Scientist: This site mixes greasy helical side chains with charged residues and a loop whose backbone can accept or donate hydrogen bonds. How does a nanobody cover the grease while satisfying the polar groups? The target is a Bacteroides fragilis protein containing an RNA polymerase alpha subunit C-terminal domain.

Target sequence: MTLEQADEDIPWLTVKLLSLNLLTELNLETRIKNCLRTLGIITVEDLLRYIKRGGGMRCLSGSRNFGAKSCKTLILELEKIGVMDSDGDSQLFKYIE

Starting nanobody: QVQLQESGGGLVQAGGSLRLSCAASGNTFSRLNMGWYRQAPGKERELVASILPRGITNYADSVKGRFTISRDNAKNTVYLQMNSLKPEDTAVYYCAASPAGNLAVFFGIPSDVNYWGQGTQVTVSS

Predicted structure:
């Protein structure tokens, strides 16, 4: 957090968004929810960190239980809650180590 | 492009209420981060309230408990219910939008907001 952002509520808002539970906030098939849970991905933060470590959203499609269509569905659902664009990018990535 | 059209502004006595509406054009409303900003004479434009498509909200401290932002995706409209109005709420109120993934509207960063309405005047007399 920079000093310029100290007078704003951005740190609290960022934590609020990163803490969103994907399994309750997104409209996903049970199969996709189970795949995310198996990968240890519960929150928006978990997902973004996993994507960042793996070099992009496509890293999920290398999983046995998670194909390219599931990645597109996940991006669409994240777009519907406002946190990701249709290309799989998000300003929230700035706040992920 | 998104076009935003505000309505519902006017003159009201302190303690009164107003409801602002902002209609958004196009078929992408369900994927827009929406908000209300205001600008009083001689001041910078500031966030009043913002809302993500699923209804997660953010409010300026000065309006918490008095103002409520809401959205109706079927009508492509965002609302601001303003209760217990005070003279210091007098300003031009602007509807704002950014596409999903751009959080400027939600965070209250007006320089990075993508779309603005033309504004509606709210005047609160004592």
């Amino acid at each position: 957090m920079t000093l310029e952002q100290a007078d704003e509520d951005i740190p609290w808002l960022t934590v609020k968004l990163l803490s969103l539970n994907l399994l309750t906030e997104l409209n996903l098939e049970t199969r996709i929810k189970n795949c995310l849970r198996t990968l240890g991905i519960i929150t928006v933060e978990d997902l973004l960190r996993y994507i960042k470590r793996g070099g992009g959203m496509r890293c999920l499609s290398g999983s046995r239980n998670f194909g390219a269509k599931s990645c597109k569905t996940l991006i669409l659902e994240l777009e519907k809650i406002g946190v990701m664009d249709s290309d799989g990018d998000s300003q929230l990535f700035k706040y992920i180590e | 492009q998104v076009q935003l059209q505000e309505s519902g502004g006017g003159l009201v006595q302190a303690g009164g209420s107003l409801r602002l509406s902002c209609a958004a054009s196009g078929n992408t409303f369900s994927r827009l981060n929406m908000g209300w900003y205001r600008q009083a004479p001689g001041k910078e434009r500031e966030l009043v309230a913002s809302i993500l498509p699923r209804g997660i909200t953010n409010y300026a401290d000065s309006v918490k408990g008095r103002f409520t932002i809401s959205r109706d995706n079927a009508k492509n409209t965002v609302y601001l219910q303003m209760n217990s109005l005070k003279p210091e709420d007098t300003a031009v109120y602007y509807c704002a939008a950014s596409p999903a993934g751009n959080l400027a509207v939600f965070f209250g960063i007006p320089s990075d907001v993508n779309y603005w309405g033309q504004g509606t005047q709210v005047t609160v007399s004592s």

Colleague: Every structure and binding effect here is calculated, and none is measured. Numbering runs sequentially along each chain, without an antibody scheme. Each round changes the nanobody and is compared with the parent, the best design so far.

Scientist: What happens with R31T in CDR1 and P53R in CDR2?

Colleague: Together they are predicted to diminish binding sharply. R31 forms a salt bridge with target E79, and P53 rests against target K80, I81 and G82. The variant has no reliable pose, so lost charge pairing and crowding are only possible explanations.

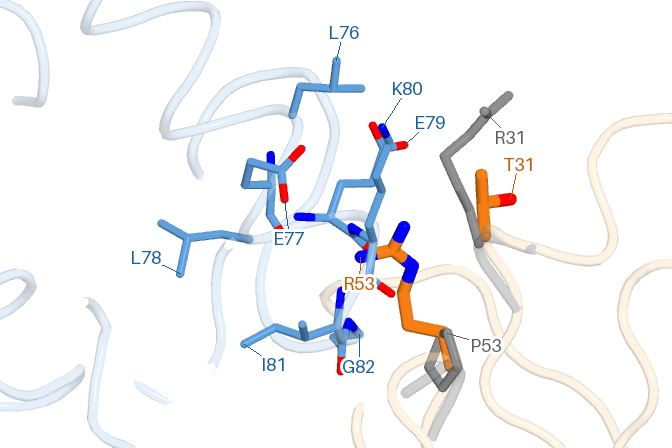
P53R and R31T are overlaid on the parent's pose near target E79 to G82, with old side chains gray, new ones orange and target residues blue. The close-ups each come from a single predicted structure, whose polar contacts are dashed; the text counts only contacts that most of the models share.

Scientist: And F107K, in CDR3?

Colleague: It is predicted to diminish binding greatly. F107 covers target I10, L13 and L17, and with lysine no convincing pose emerges. This parent apparently depends on that hydrophobic cover.

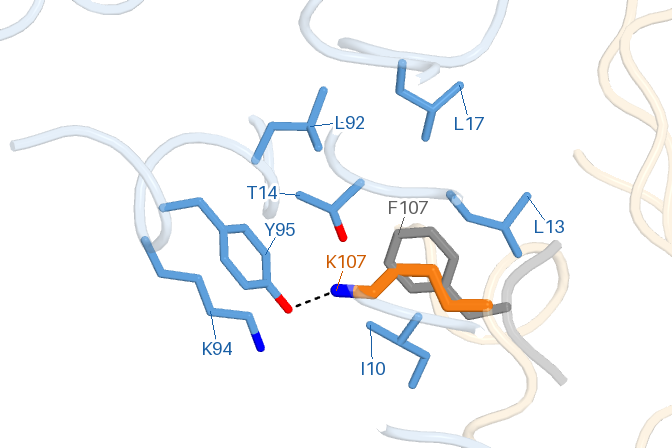
F107K is shown near target I10, L13, L17 and K94.

Scientist: What about N33Y, P53S and G101I, one in each CDR?

Colleague: The trio is expected to diminish binding severely, leaving the pose uncertain. All three original residues meet target G82: P53 by packing, N33 and G101 through hydrogen bonds to its backbone. Such a close approach may leave little room for tyrosine or isoleucine.

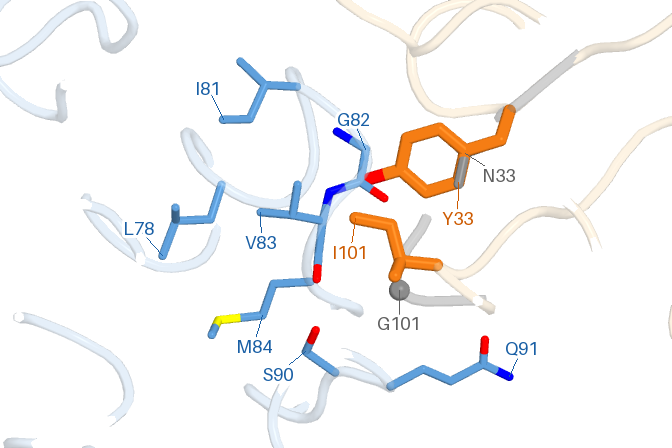
G101I and N33Y are overlaid on the parent's pose near target G82, V83 and Q91.

Scientist: Suppose we combine P53A, R54V and F107I.

Colleague: That is predicted to diminish binding. A53 only grazes the target, and I107 retains just L13 of its three target partners. V54 trades a hydrogen bond to target E25 for one to I81. Reduced packing plausibly explains the loss.

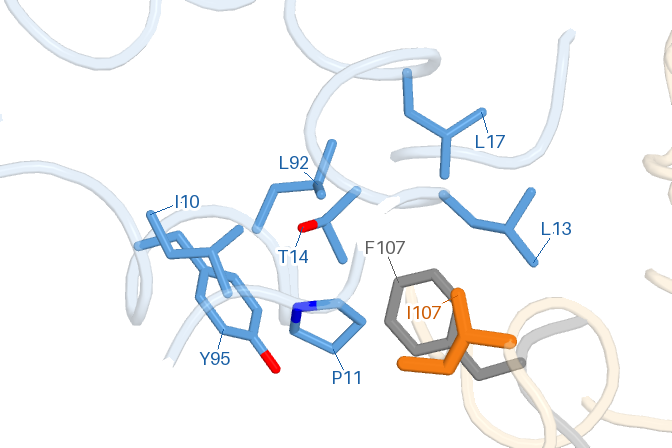
F107I is shown near target I10, L13 and L17.

Scientist: How does S30L fare in CDR1?

Colleague: Predicted binding is essentially unchanged. Serine merely brushes target K80, and leucine finds no lasting contact, so it seems to have nothing to bury itself against. The starting design remains the parent.

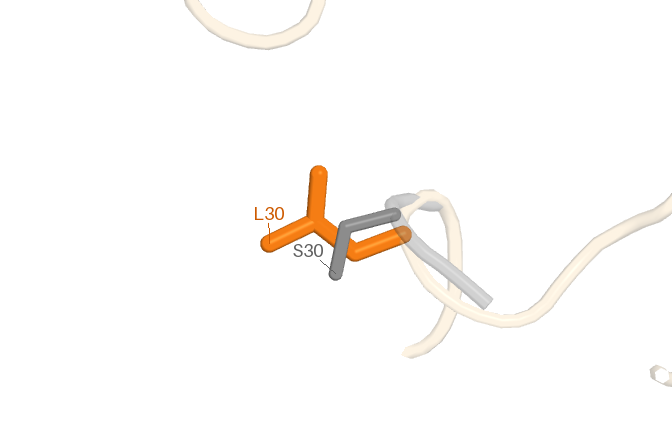
S30L is shown with no target residue close enough to draw.

Scientist: Take R31H and R54V with A100P in CDR3.

Colleague: These are predicted to boost binding, and all three carry forward. H31 gives up the salt bridge to target E79 and leans on K80. V54 loses the hydrogen bond to target E25 but stays against I81. P100 keeps alanine's target partners, E79 and G82. Proline may stiffen the loop usefully, but the contacts don't explain the gain, and no substitution earns sole credit.

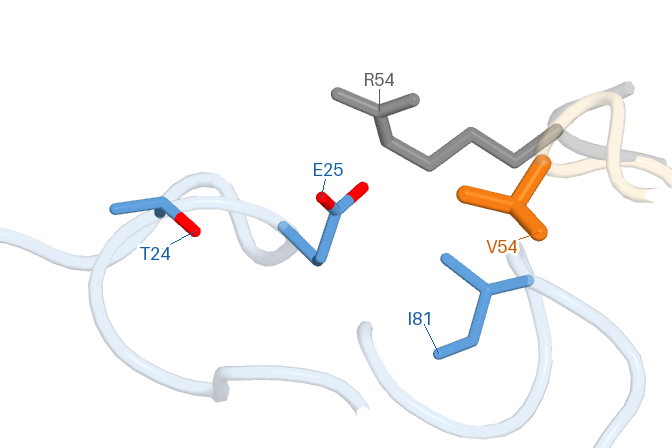
R54V is shown near target T24, E25 and I81.

Scientist: On that parent, what do P100V and F107I do?

Colleague: The pair is predicted to diminish binding substantially. V100 loses target E79, while I107 again lets go of target I10 and L17. Contacts made by the nanobody's H31, P53 and I56 also slip, suggesting a looser fit overall.

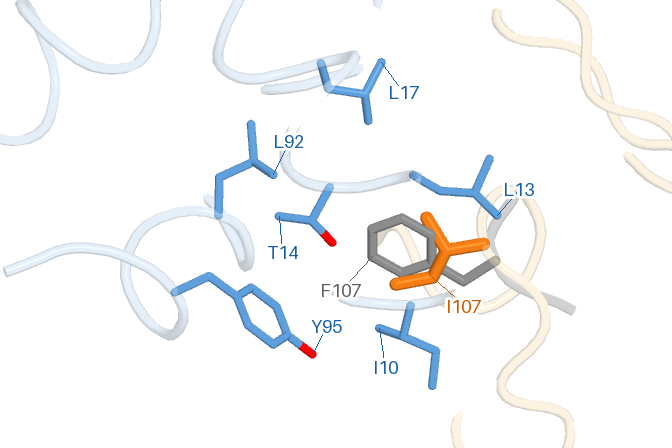
F107I is shown beside target I10, L13, T14 and L17.

Scientist: What about V54I with L103F in CDR3?

Colleague: They are predicted to boost binding, making this the new parent. I54 reaches target E25 as well as I81. F103 keeps leucine's packing on target L17 and L92 and its backbone hydrogen bond to Q91, and adds V83. Either larger side chain may fill spare room.

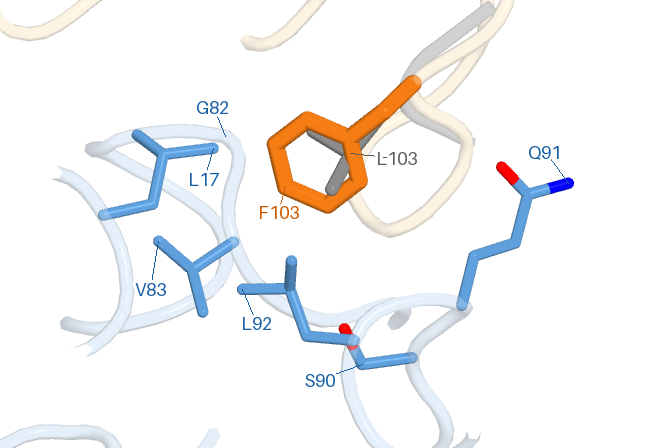
L103F is shown near target L17, V83, Q91 and L92.

Scientist: And N102T with F107L, both in CDR3?

Colleague: This combination is expected to diminish binding. T102 lies against target Q91 just as asparagine does. L107 touches only target I10, whereas this parent's F107 covers L13, T14 and L17. That loss is a plausible cause, though untested alone.

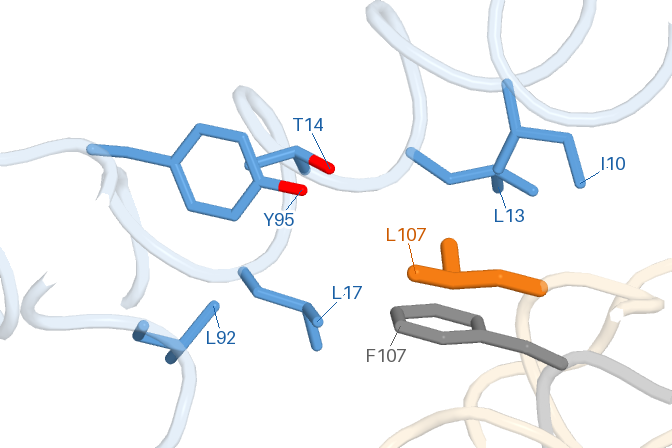
F107L is shown near target I10, L13, T14 and L17.

Scientist: What does F107K do on the current parent?

Colleague: Here it is predicted to boost binding, and it is kept. K107 leaves target L13, T14 and L17 for I10, despite the nearby positive charge of target K94. The nanobody's L52 now reaches target L17, and I56 and N58 reach target W12, though some other contacts go.

Scientist: Why the reversal from the earlier lysine round?

Colleague: Perhaps F103, which now also covers target L13, makes the ring at 107 dispensable. That is an inference, since the parents differ at several positions. L107 also moves to target I10, so that contact alone doesn't explain the gain.

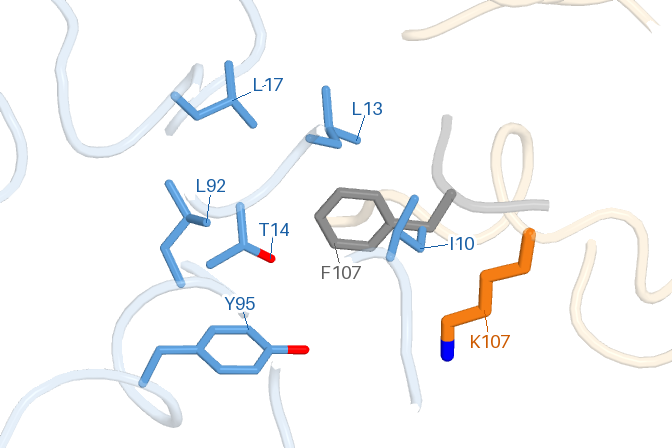
F107K is shown beside target I10, L13, T14 and L17.

Scientist: Consider L52A and I56K in CDR2, with F106I in CDR3.

Colleague: They are predicted to diminish binding heavily, with no dependable pose. L52 covers target L17, I56 meets W12 and K16, and F106 meets W12 and L13. The substitutions probably strip hydrophobic cover from this helix while bringing a positive charge near target K16.

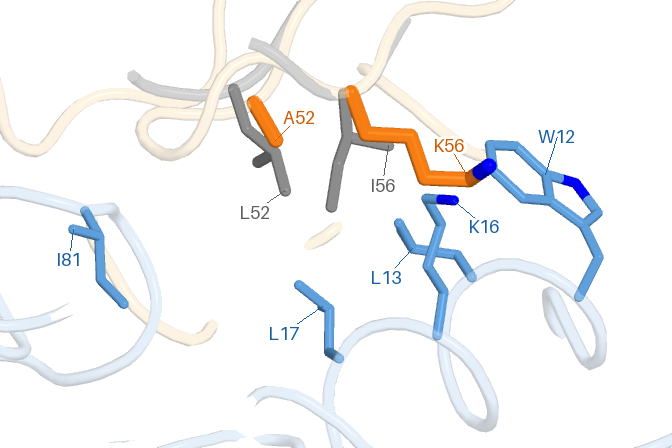
I56K and L52A are overlaid on the parent's pose near target W12, K16 and L17.

Scientist: What if F103L restores the original leucine?

Colleague: That alone is predicted to diminish binding greatly. The backbone hydrogen bond to target Q91 survives, but packing against L13, L17, V83, Q91 and L92 disappears. This isolates the ring's value in the present parent, and fits the idea that it compensates for F107.

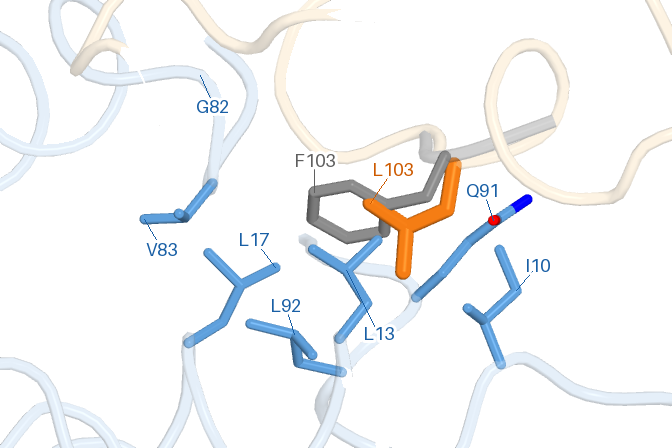
F103L is shown near target L13, L17, V83 and L92.

Scientist: How about P100L and G101N?

Colleague: These are expected to diminish binding steeply, and no trustworthy pose remains. P100 sits against target E79 and G82, while G101 pairs its backbone with target G82 and Q91. Replacing proline's constraint and glycine's compactness may disrupt that arrangement.

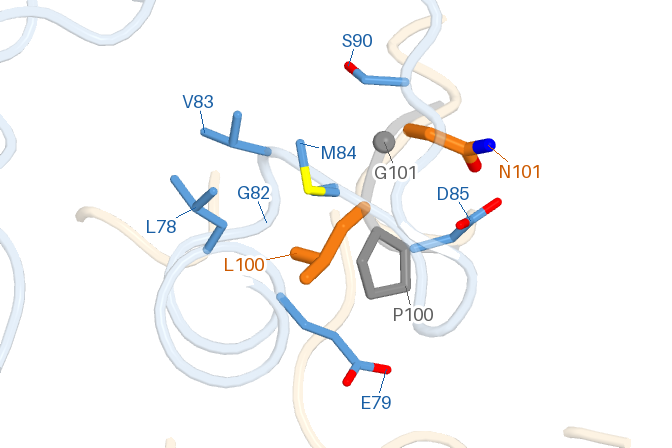
G101N and P100L are overlaid on the parent's pose near target E79, G82 and V83.

Scientist: And T28R in CDR1, with I56A and K107E?

Colleague: The set is predicted to diminish binding strongly. R28 gains a salt bridge with target E79, and E107 swaps packing on target I10 for a hydrogen bond to Y95. But A56 loses target W12 and K16, and the nanobody's F103 and F106 shed contacts. The polar gains apparently cannot repay the lost packing.

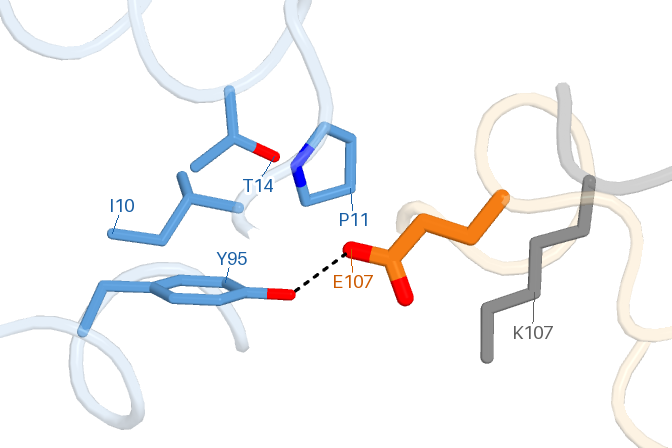
K107E is shown near target I10, T14 and Y95.

Scientist: What comes of P53I, I54F and N58D, all in CDR2?

Colleague: Together they are predicted to diminish binding by a wide margin. I53 keeps target I81 but loses G82. Where I54 meets target L20, E25 and I81, phenylalanine finds no stable contact. D58 still touches target W12, so poor shape fit at 53 and 54 seems the likelier cause.

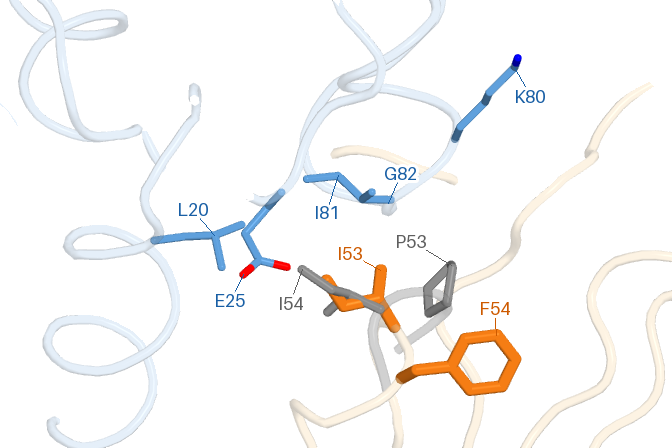
P53I and I54F are shown near target L20, E25, I81 and G82.

Scientist: What about F29P in CDR1 with G101R?

Colleague: They are predicted to diminish binding drastically. Neither residue at 29 holds a target contact, though proline could distort the loop. R101 lies against target G82 and D85 without glycine's backbone hydrogen bonds. The pose shifts and the nanobody's N33 loses its bond to target G82, consistent with too little room at 101.

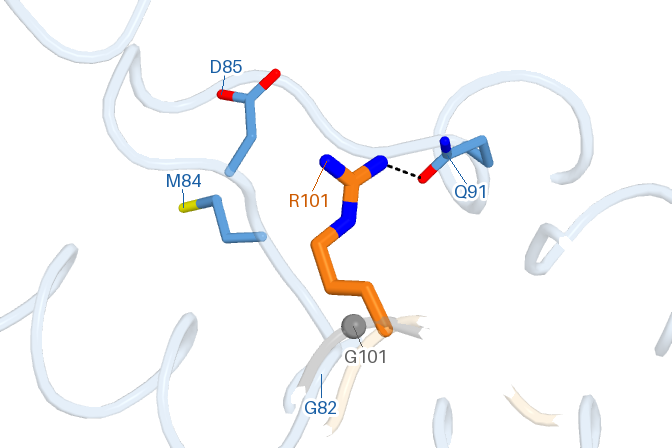
G101R is shown near target G82, D85 and Q91, with the parent overlaid on the new pose.

Scientist: And L52F with F103I?

Colleague: This pair is expected to diminish binding considerably. F52 keeps target L17 and adds G82. I103 holds target Q91 and L92 and gains Y95, but abandons L13, L17 and V83. As with leucine, an aliphatic side chain seems unable to span what the ring covers.

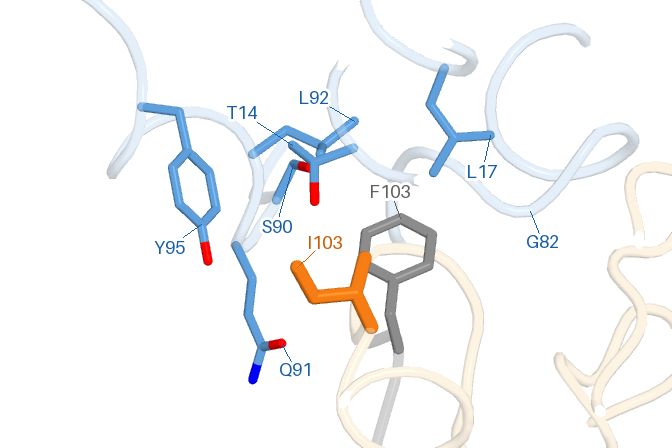
F103I is shown near target L17, Q91, L92 and Y95.

Scientist: Which design comes out best overall?

Colleague: The one carrying R31H, R54I, A100P, L103F and F107K. It is predicted to bind far better than the start, with a confidently modelled interface.

Its sequence is: QVQLQESGGGLVQAGGSLRLSCAASGNTFSHLNMGWYRQAPGKERELVASILPIGITNYADSVKGRFTISRDNAKNTVYLQMNSLKPEDTAVYYCAASPPGNFAVFKGIPSDVNYWGQGTQVTVSS

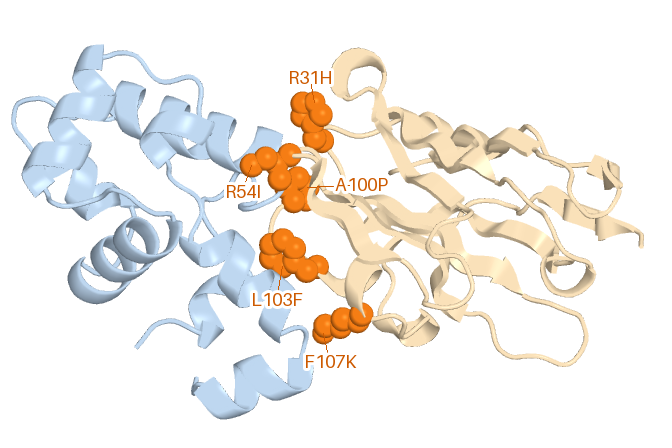
The final complex shows the target in pale blue and the nanobody in pale orange, with side chains that differ from the start as orange spheres.

Scientist: So what does this target want from a binder?

Colleague: The predictions favor hydrophobic cover for target W12, L13, L17, V83 and L92, centered on the nanobody's F103 and supported by L52, I56 and F106. They also favor a close fit along the target loop: glycine at 101 for backbone bonds to G82 and Q91, asparagine at 33 to bond with G82, prolines at 53 and 100, and a branched aliphatic residue at 54 against I81. Much of that evidence comes from combined substitutions.

Lysine at 107 is favored only in the later setting that includes F103. The predictions argue against adding bulk at 101, replacing the ring at 103, or trading hydrophobic packing for salt bridges at the rim.